The binder covers a mostly helical face of a DUF4332 domain-containing protein from Eubacterium, a surface where leucines, isoleucines and small residues lie among aspartates and glutamates. It is an 81-residue minibinder that meets this face mainly with its second and third helices. Every structure and outcome here is a computed view of the interface, with nothing measured in a lab.

Target sequence: MLRQSYDERTAAILQEFGEDGLKLAEKYGDDLARIIDNLEPTETKKAVSLINSYGDDALYLFKKGKDANEVKKIAEGGLSETRVVQKQ

Starting binder: MSSRRPSREELREFEALFRRRARDYRRRKGLGGAAAAERIDRIIRVAARLLLHFMRLSNRFDPDNLERIVETFLDRIERRA

A model of the two together, with the target as the first chain:
Amino acid sequence: MLRQSYDERTAAILQEFGEDGLKLAEKYGDDLARIIDNLEPTETKKAVSLINSYGDDALYLFKKGKDANEVKKIAEGGLSETRVVQKQ
Amino acid sequence: MSSRRPSREELREFEALFRRRARDYRRRKGLGGAAAAERIDRIIRVAARLLLHFMRLSNRFDPDNLERIVETFLDRIERRA
């Protein structure tokens, strides 16, 4: 019966990764891997959430070297700011 | 207090474990095909980083637990395919 605690830890980790994490890993591949390599662990969860919410726009900003706080601010500031960055 | 990144060595070892278990898993399940192997490899590069980071952030890192985590994760990947 003690293996139930072991299974609970595994389930919790997989829950945090989620189906959305699998979709992002499949869709973005090495681009996402390189972004994660450049982030602190506390930033990585935020980055995955932002990329899940804003898709290619968030990925683009991370590829340009923005950190998660900068990407969040730009994305929450609206599409017009994101579109200006993309046009340039 | 900031969480430390996994070391390159920890990541390399975790990726190697993932790839080894993925090969064994595919063999046991009779799953072949170059497309399936490429899909799993692409996912493993990201998944190894995310899982290792989440284990460190959650203070749930346990080296004795790695094989179960990897096999459970591969079962989840197969259900998506």

Each design is built on the best one so far and compared with it. I call that the reference, and at first it is the starting binder. Swaps are always in the binder.

The first design is R49F, in helix 2, where the arginine lies against target A33 and I36 and forms a salt bridge with D37. On this prediction, R49F would make binding weaker. The model no longer settles on a placement for the binder. Phenylalanine can cover nonpolar surface but has no charge to offer the aspartate, which is a plausible cause.

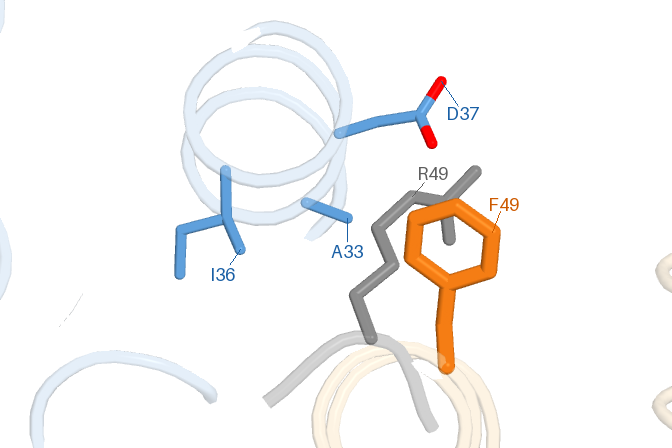
R49F beside target A33, I36 and D37, with the old side chain gray, the new one orange and target residues blue. Here and below, any dashes link polar atoms that lie close in one sampled model; a bond that most other predictions lack is treated as absent in the text.

Next come F54L and R60K together. F54, in helix 2, rests on target F17 and K45, while R60 sits in a loop with no consistent partner. Bottom line on the pair: predicted binding is essentially unaffected. The leucine keeps target F17 and trades K45 for I13, and the lysine stays unengaged. A smaller hydrophobe seems adequate at 54. Neither swap is kept.

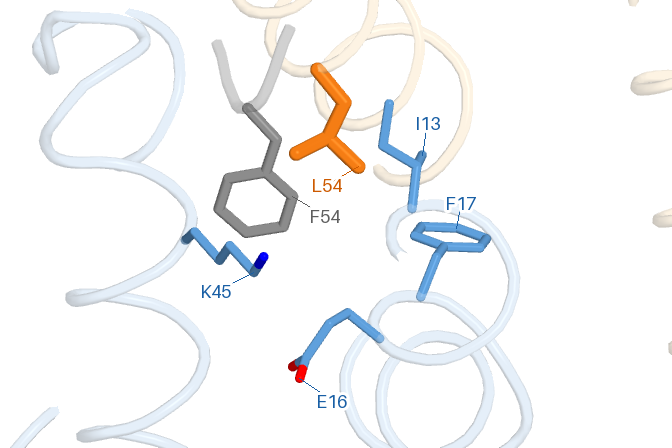
F54L with target I13, E16, F17 and K45.

F73H changes a helix 3 phenylalanine that leans on target L14. What F73H does, basically, is reduce predicted binding. There is no reliable pose to inspect. Histidine's polar ring may sit badly beside that leucine or disturb the binder's own packing, though this doesn't establish that the position needs phenylalanine.

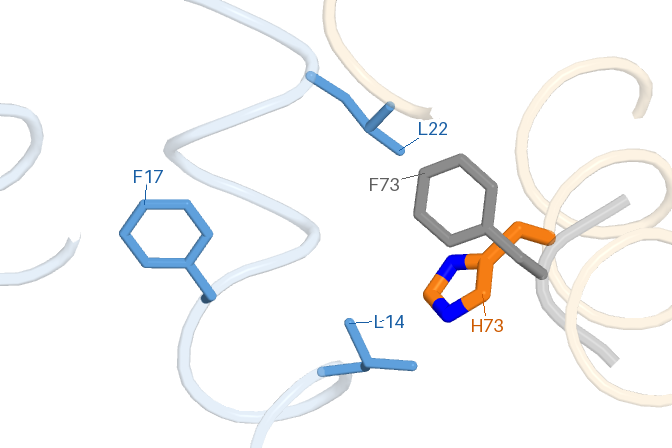
F73H with target L14, F17 and L22.

R49Q returns to the arginine that spans target A33, I36 and D37. The swap leaves a weaker binder in the prediction, again without a convincing pose. Glutamine can hydrogen bond, but it is shorter and neutral. Taken with R49F, this suggests that arginine's reach and positive charge both suit the spot beside target D37.

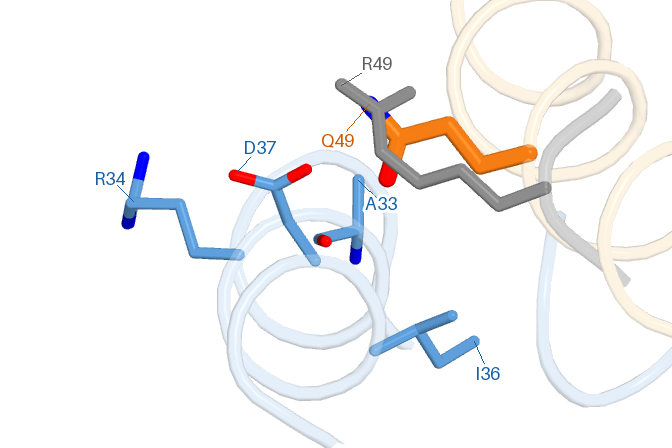
R49Q with target A33, R34, I36 and D37.

N65V and R68Q are both in helix 3. N65 has no regular contact, and R68 forms a salt bridge with target D7. For this pair against the target, the computed verdict is no real effect. Both new side chains touch target Y6, and Q68 hydrogen bonds to D7. Elsewhere, binder R49 gains a hydrogen bond to the backbone of target A33, while binder R60 comes near the like-charged target R9. The gains and losses may cancel, and the reference stays.

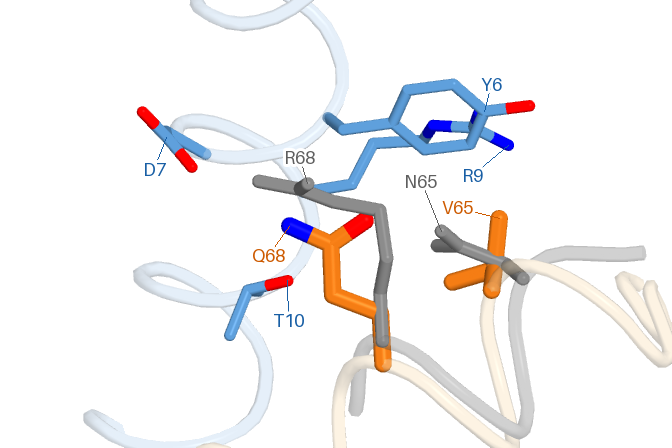
R68Q and N65V with target Y6, D7, R9 and T10.

L50N replaces a helix 2 leucine that presses against target I36. On this prediction, it would make binding much weaker. The model cannot place the variant with confidence. My reading is that an amide on this nonpolar patch gives up hydrophobic packing and is left short of hydrogen bond partners.

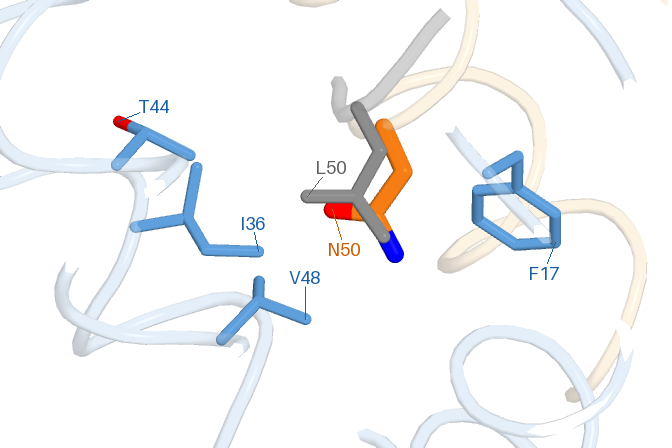
L50N laid onto the reference's pose, with target F17, I36, T44 and V48.

R39K alters a helix 2 arginine that lies along target E26 and forms a salt bridge with it. The bottom line is about the same expected binding. Lysine preserves both interactions, so either positive side chain appears to serve. Farther off, binder R5 picks up target N38, and binder R76 loses its salt bridge to target E19. The swap is not carried forward.

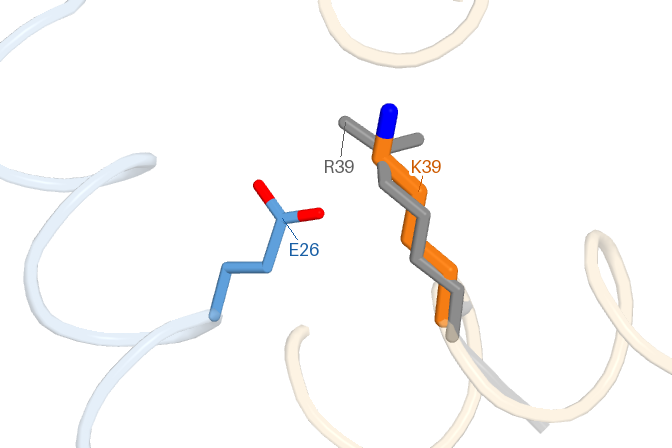
R39K with target E26.

V46P changes the helix 2 valine nestled among target A25, G29, L32 and A33. What it does is boost predicted binding by a large margin, and this design becomes the reference. Proline touches the same residues, so the local contacts alone don't explain the gain. Binder L50 now reaches target G21 and binder L51 reaches F17, while binder R39 and R45 lose packing on target E26 and D30, and the salt bridge from binder R76 to target E19 goes. Proline usually strains a helix, but here its compact ring or a slight bend may seat the helix better.

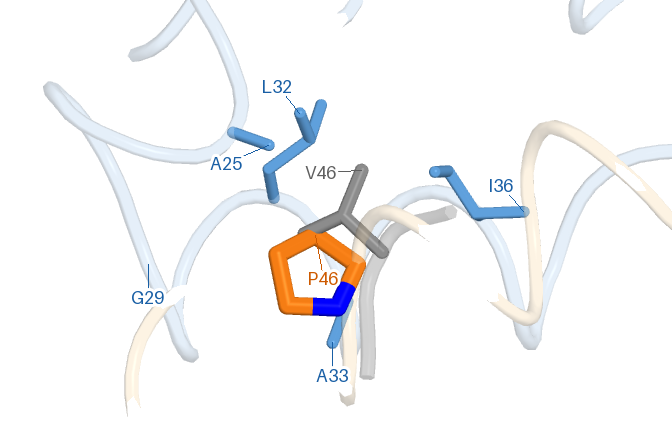
V46P with target A25, G29, L32, A33 and I36.

T72F and R76F put aromatic rings on helix 3, where T72 contacts target L14 and R76 now only grazes L14, G18, E19 and L22. They leave an equally good binder, as modelled. F72 stays on target L14, and F76 settles against E19 and L22. However, binder L51, M55 and R80 lose target F17, I13 and L22 respectively, and R80 approaches the positive target K23. The extra bulk seems just to redistribute the packing, and it isn't kept.

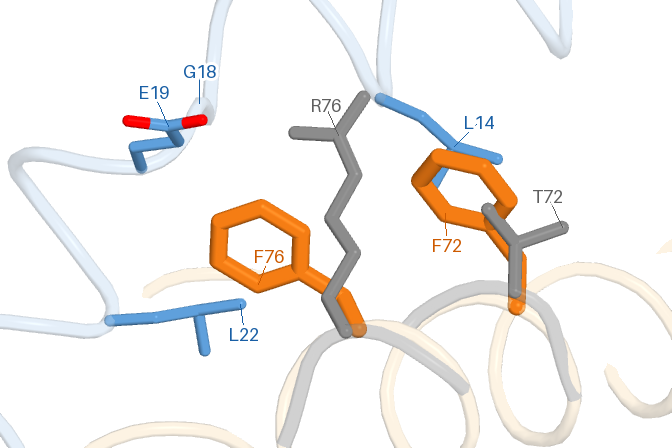
R76F and T72F with target L14, G18, E19 and L22.

H53Q and F54W change neighbors in helix 2. H53 rests on target I36, P41 and T44 and hydrogen bonds to T44, while F54 lies on F17 and K45. Against this target, the pair is predicted to be unfavorable. Glutamine keeps the hydrogen bond but loses the packing, and tryptophan touches target E16 instead of F17 and K45. Binder R5, L57 and R68 also shed contacts. Lost nonpolar packing is a likely cause, but I can't assign it to one swap.

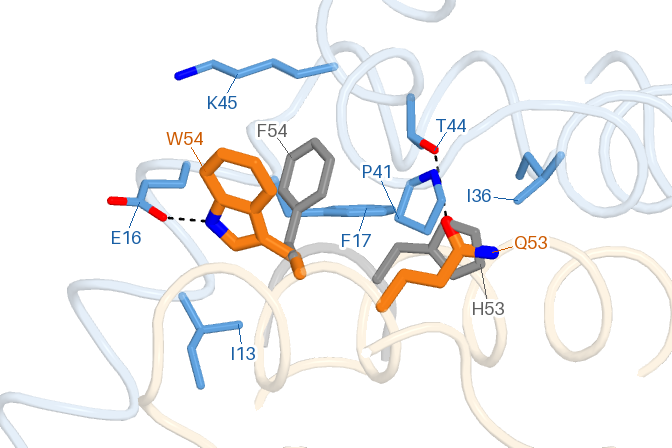
F54W and H53Q with target I13, E16, F17, I36, P41, T44 and K45.

Now take R42I with D62Y. R42, in helix 2, hydrogen bonds to the backbone of target E26 and K27, and the loop residue D62 just brushes Y6. On this prediction, binding would be little different. Isoleucine cannot make those bonds and only skims target G29, while the tyrosine finds no lasting partner. The bonds look dispensable, perhaps because water readily replaces them. The reference is unchanged.

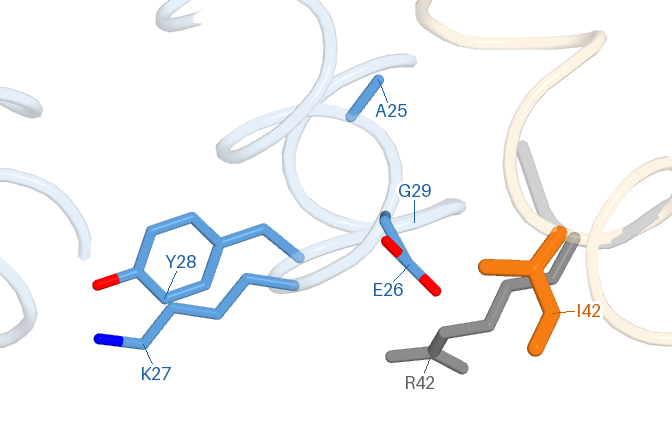
R42I with target A25, E26, K27, Y28 and G29.

R5A comes paired with L66S. R5, in the binder's opening loop, touches target N38 and holds E40 through a salt bridge and a backbone hydrogen bond. L66, in helix 3, hardly reaches target Y6. The upshot is no real change in predicted binding. Alanine only brushes target L39 and P41, and serine has no stable contact. A salt bridge from a presumably flexible loop may be worth little. Neither swap is adopted.

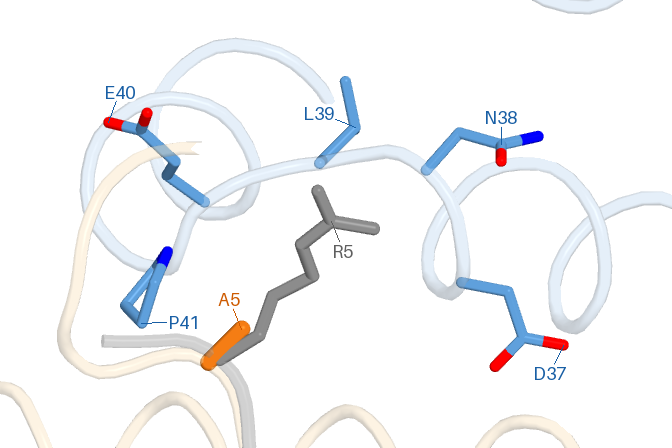
R5A with target D37, N38, L39, E40 and P41.

I69A trims a helix 3 side chain that sits on target T10. Basically, it leaves computed binding as it was. Alanine makes only glancing contact with target T10 and L14. Binder R76 takes over target L22 from R80, binder R5 gains a hydrogen bond to the backbone of target N38, and binder L51 loses target F17. Position 69 apparently carries little of the load, and the reference retains isoleucine.

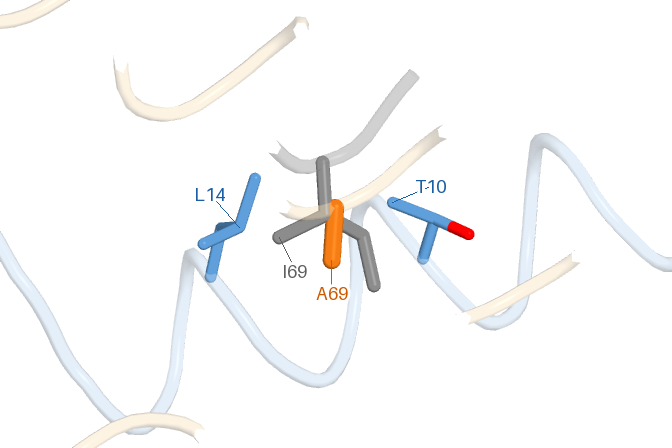
I69A with target T10 and L14.

P46F replaces the proline that fits among target A25, G29, L32 and A33. It leaves a far weaker binder by prediction, with no dependable pose. Small target residues let a helix come close, and a phenyl ring probably props the surfaces apart. That fits valine being accommodated here and proline doing better still.

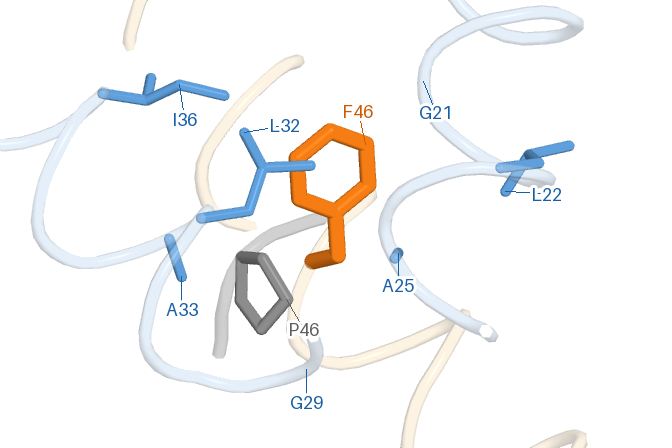
P46F with target G21, L22, A25, G29, L32, A33 and I36.

The next design combines R68Q and F73T in helix 3. In the reference, R68 pairs with target D7, and F73 lies against F17 and L22. The combination is predicted to be favorable for this target, and it becomes the reference. Q68 rests on target Y6, while T73 only grazes L14 and F17. Binder A47 now meets target F17, binder R45 regains packing on target D30, and binder N65 trades packing on target Y6 for a hydrogen bond to D7. Less bulk at 73 may let helix 2 settle closer, which the larger histidine might not have allowed in the starting binder. Still, neither swap is tested alone, so the credit goes to the pair.

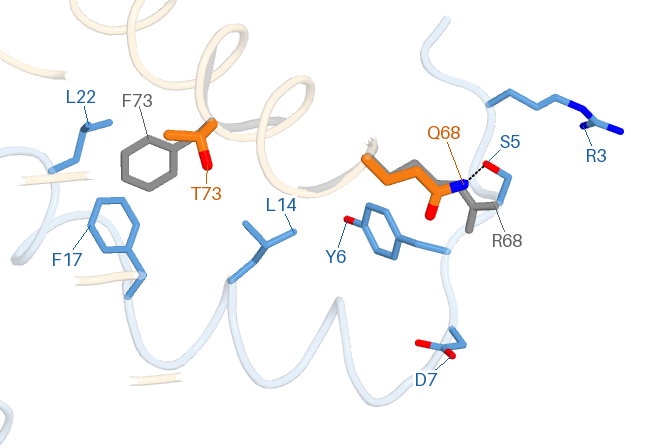
R68Q and F73T with target R3, S5, Y6, D7, L14, F17 and L22.

S58K and R76L follow. S58, in helix 2, scarcely touches target I13, and R76 hydrogen bonds to the backbone of target L14. On this prediction, they would make binding no different to speak of. The lysine lies along target I13 and E16 and forms a salt bridge with E16, the leucine meets L22, and binder Q68 gains a hydrogen bond to target T10. The contacts don't explain why these additions bring no gain, and the pair is set aside.

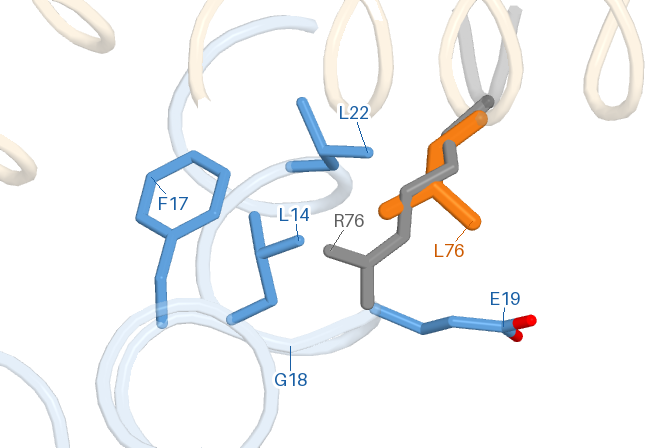
R76L with target L14, F17, G18, E19 and L22.

L50Y enlarges the leucine that now sits against target F17, G21 and I36. Bottom line: poorer predicted binding. Tyrosine touches target E16, F17, I36, T44 and V48 and hydrogen bonds to the E16 backbone. But it loses G21, and binder F54 shifts from target F17 and K45 to I13, among other rearrangements. The ring probably crowds its neighbor. With L50N, this points to a site that prefers a medium-sized, nonpolar side chain.

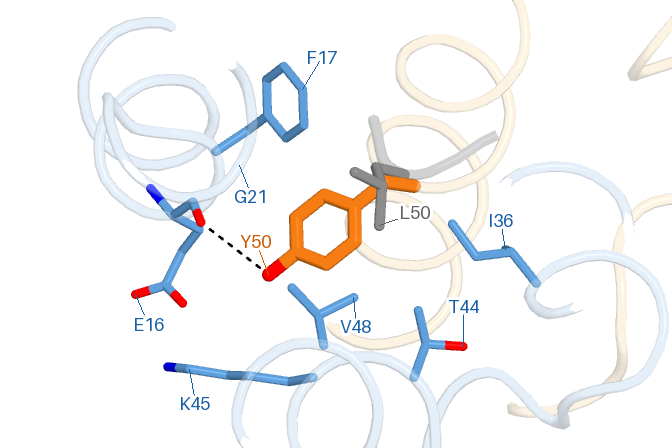
L50Y with target E16, F17, G21, I36, T44, K45 and V48.

I40Q changes a helix 2 isoleucine that has no persistent contact with the target. In the prediction, it leaves binding much as it was. Glutamine doesn't engage the target either, as you would expect for a position outside the interface, and the swap is not kept.

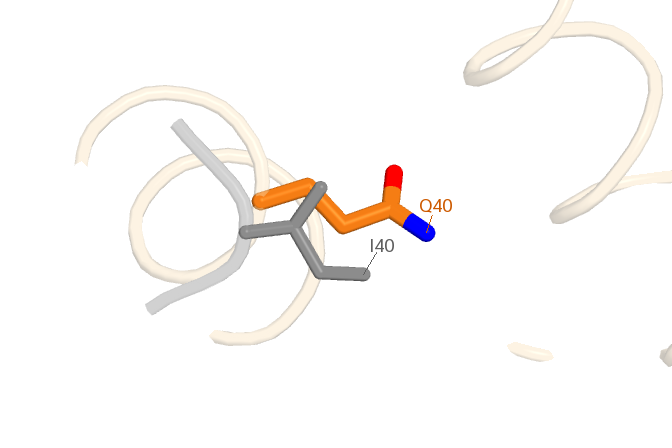
I40Q, with no target residue near enough to be drawn.

The best design overall carries V46P, R68Q and F73T. Its interface is modelled with confidence, and it is predicted to bind far better than the starting binder.

Final binder: MSSRRPSREELREFEALFRRRARDYRRRKGLGGAAAAERIDRIIRPAARLLLHFMRLSNRFDPDNLEQIVETTLDRIERRA

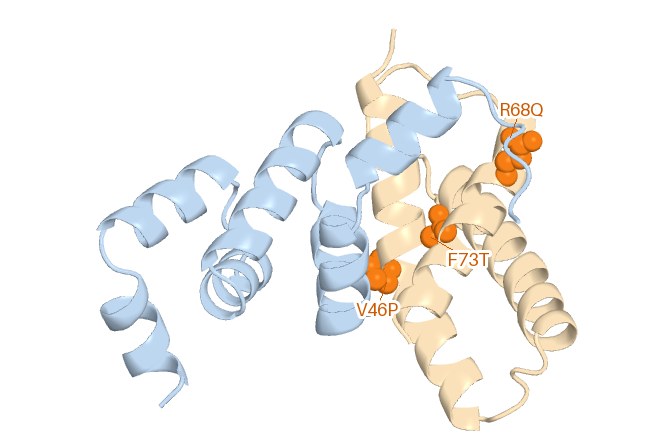
The whole final complex, with the target pale blue, the binder pale orange and the side chains that differ from the start as orange spheres.

For this target, the predictions favor an interface carried by binder positions 46, 49 and 50 in helix 2. Position 46 wants a compact side chain against target A25, G29, L32 and A33, with proline the best of those tried. Position 49 wants arginine reaching across target I36 to D37, and position 50 wants leucine among target F17, G21 and I36. Next to them, the models favor keeping H53 by target T44 and a phenylalanine or leucine at 54 on target F17. In helix 3, they prefer Q68 and T73 together.

The predictions argue against aromatic bulk at 46 or 50, a polar amide at 50, a neutral residue at 49, histidine at 73, and Q53 combined with W54. Swaps at binder positions 5, 39, 42, 58, 69, 72 and 76 make little computed difference in the combinations tried, so preserving the close fit of helix 2 looks more valuable than adding contacts around it.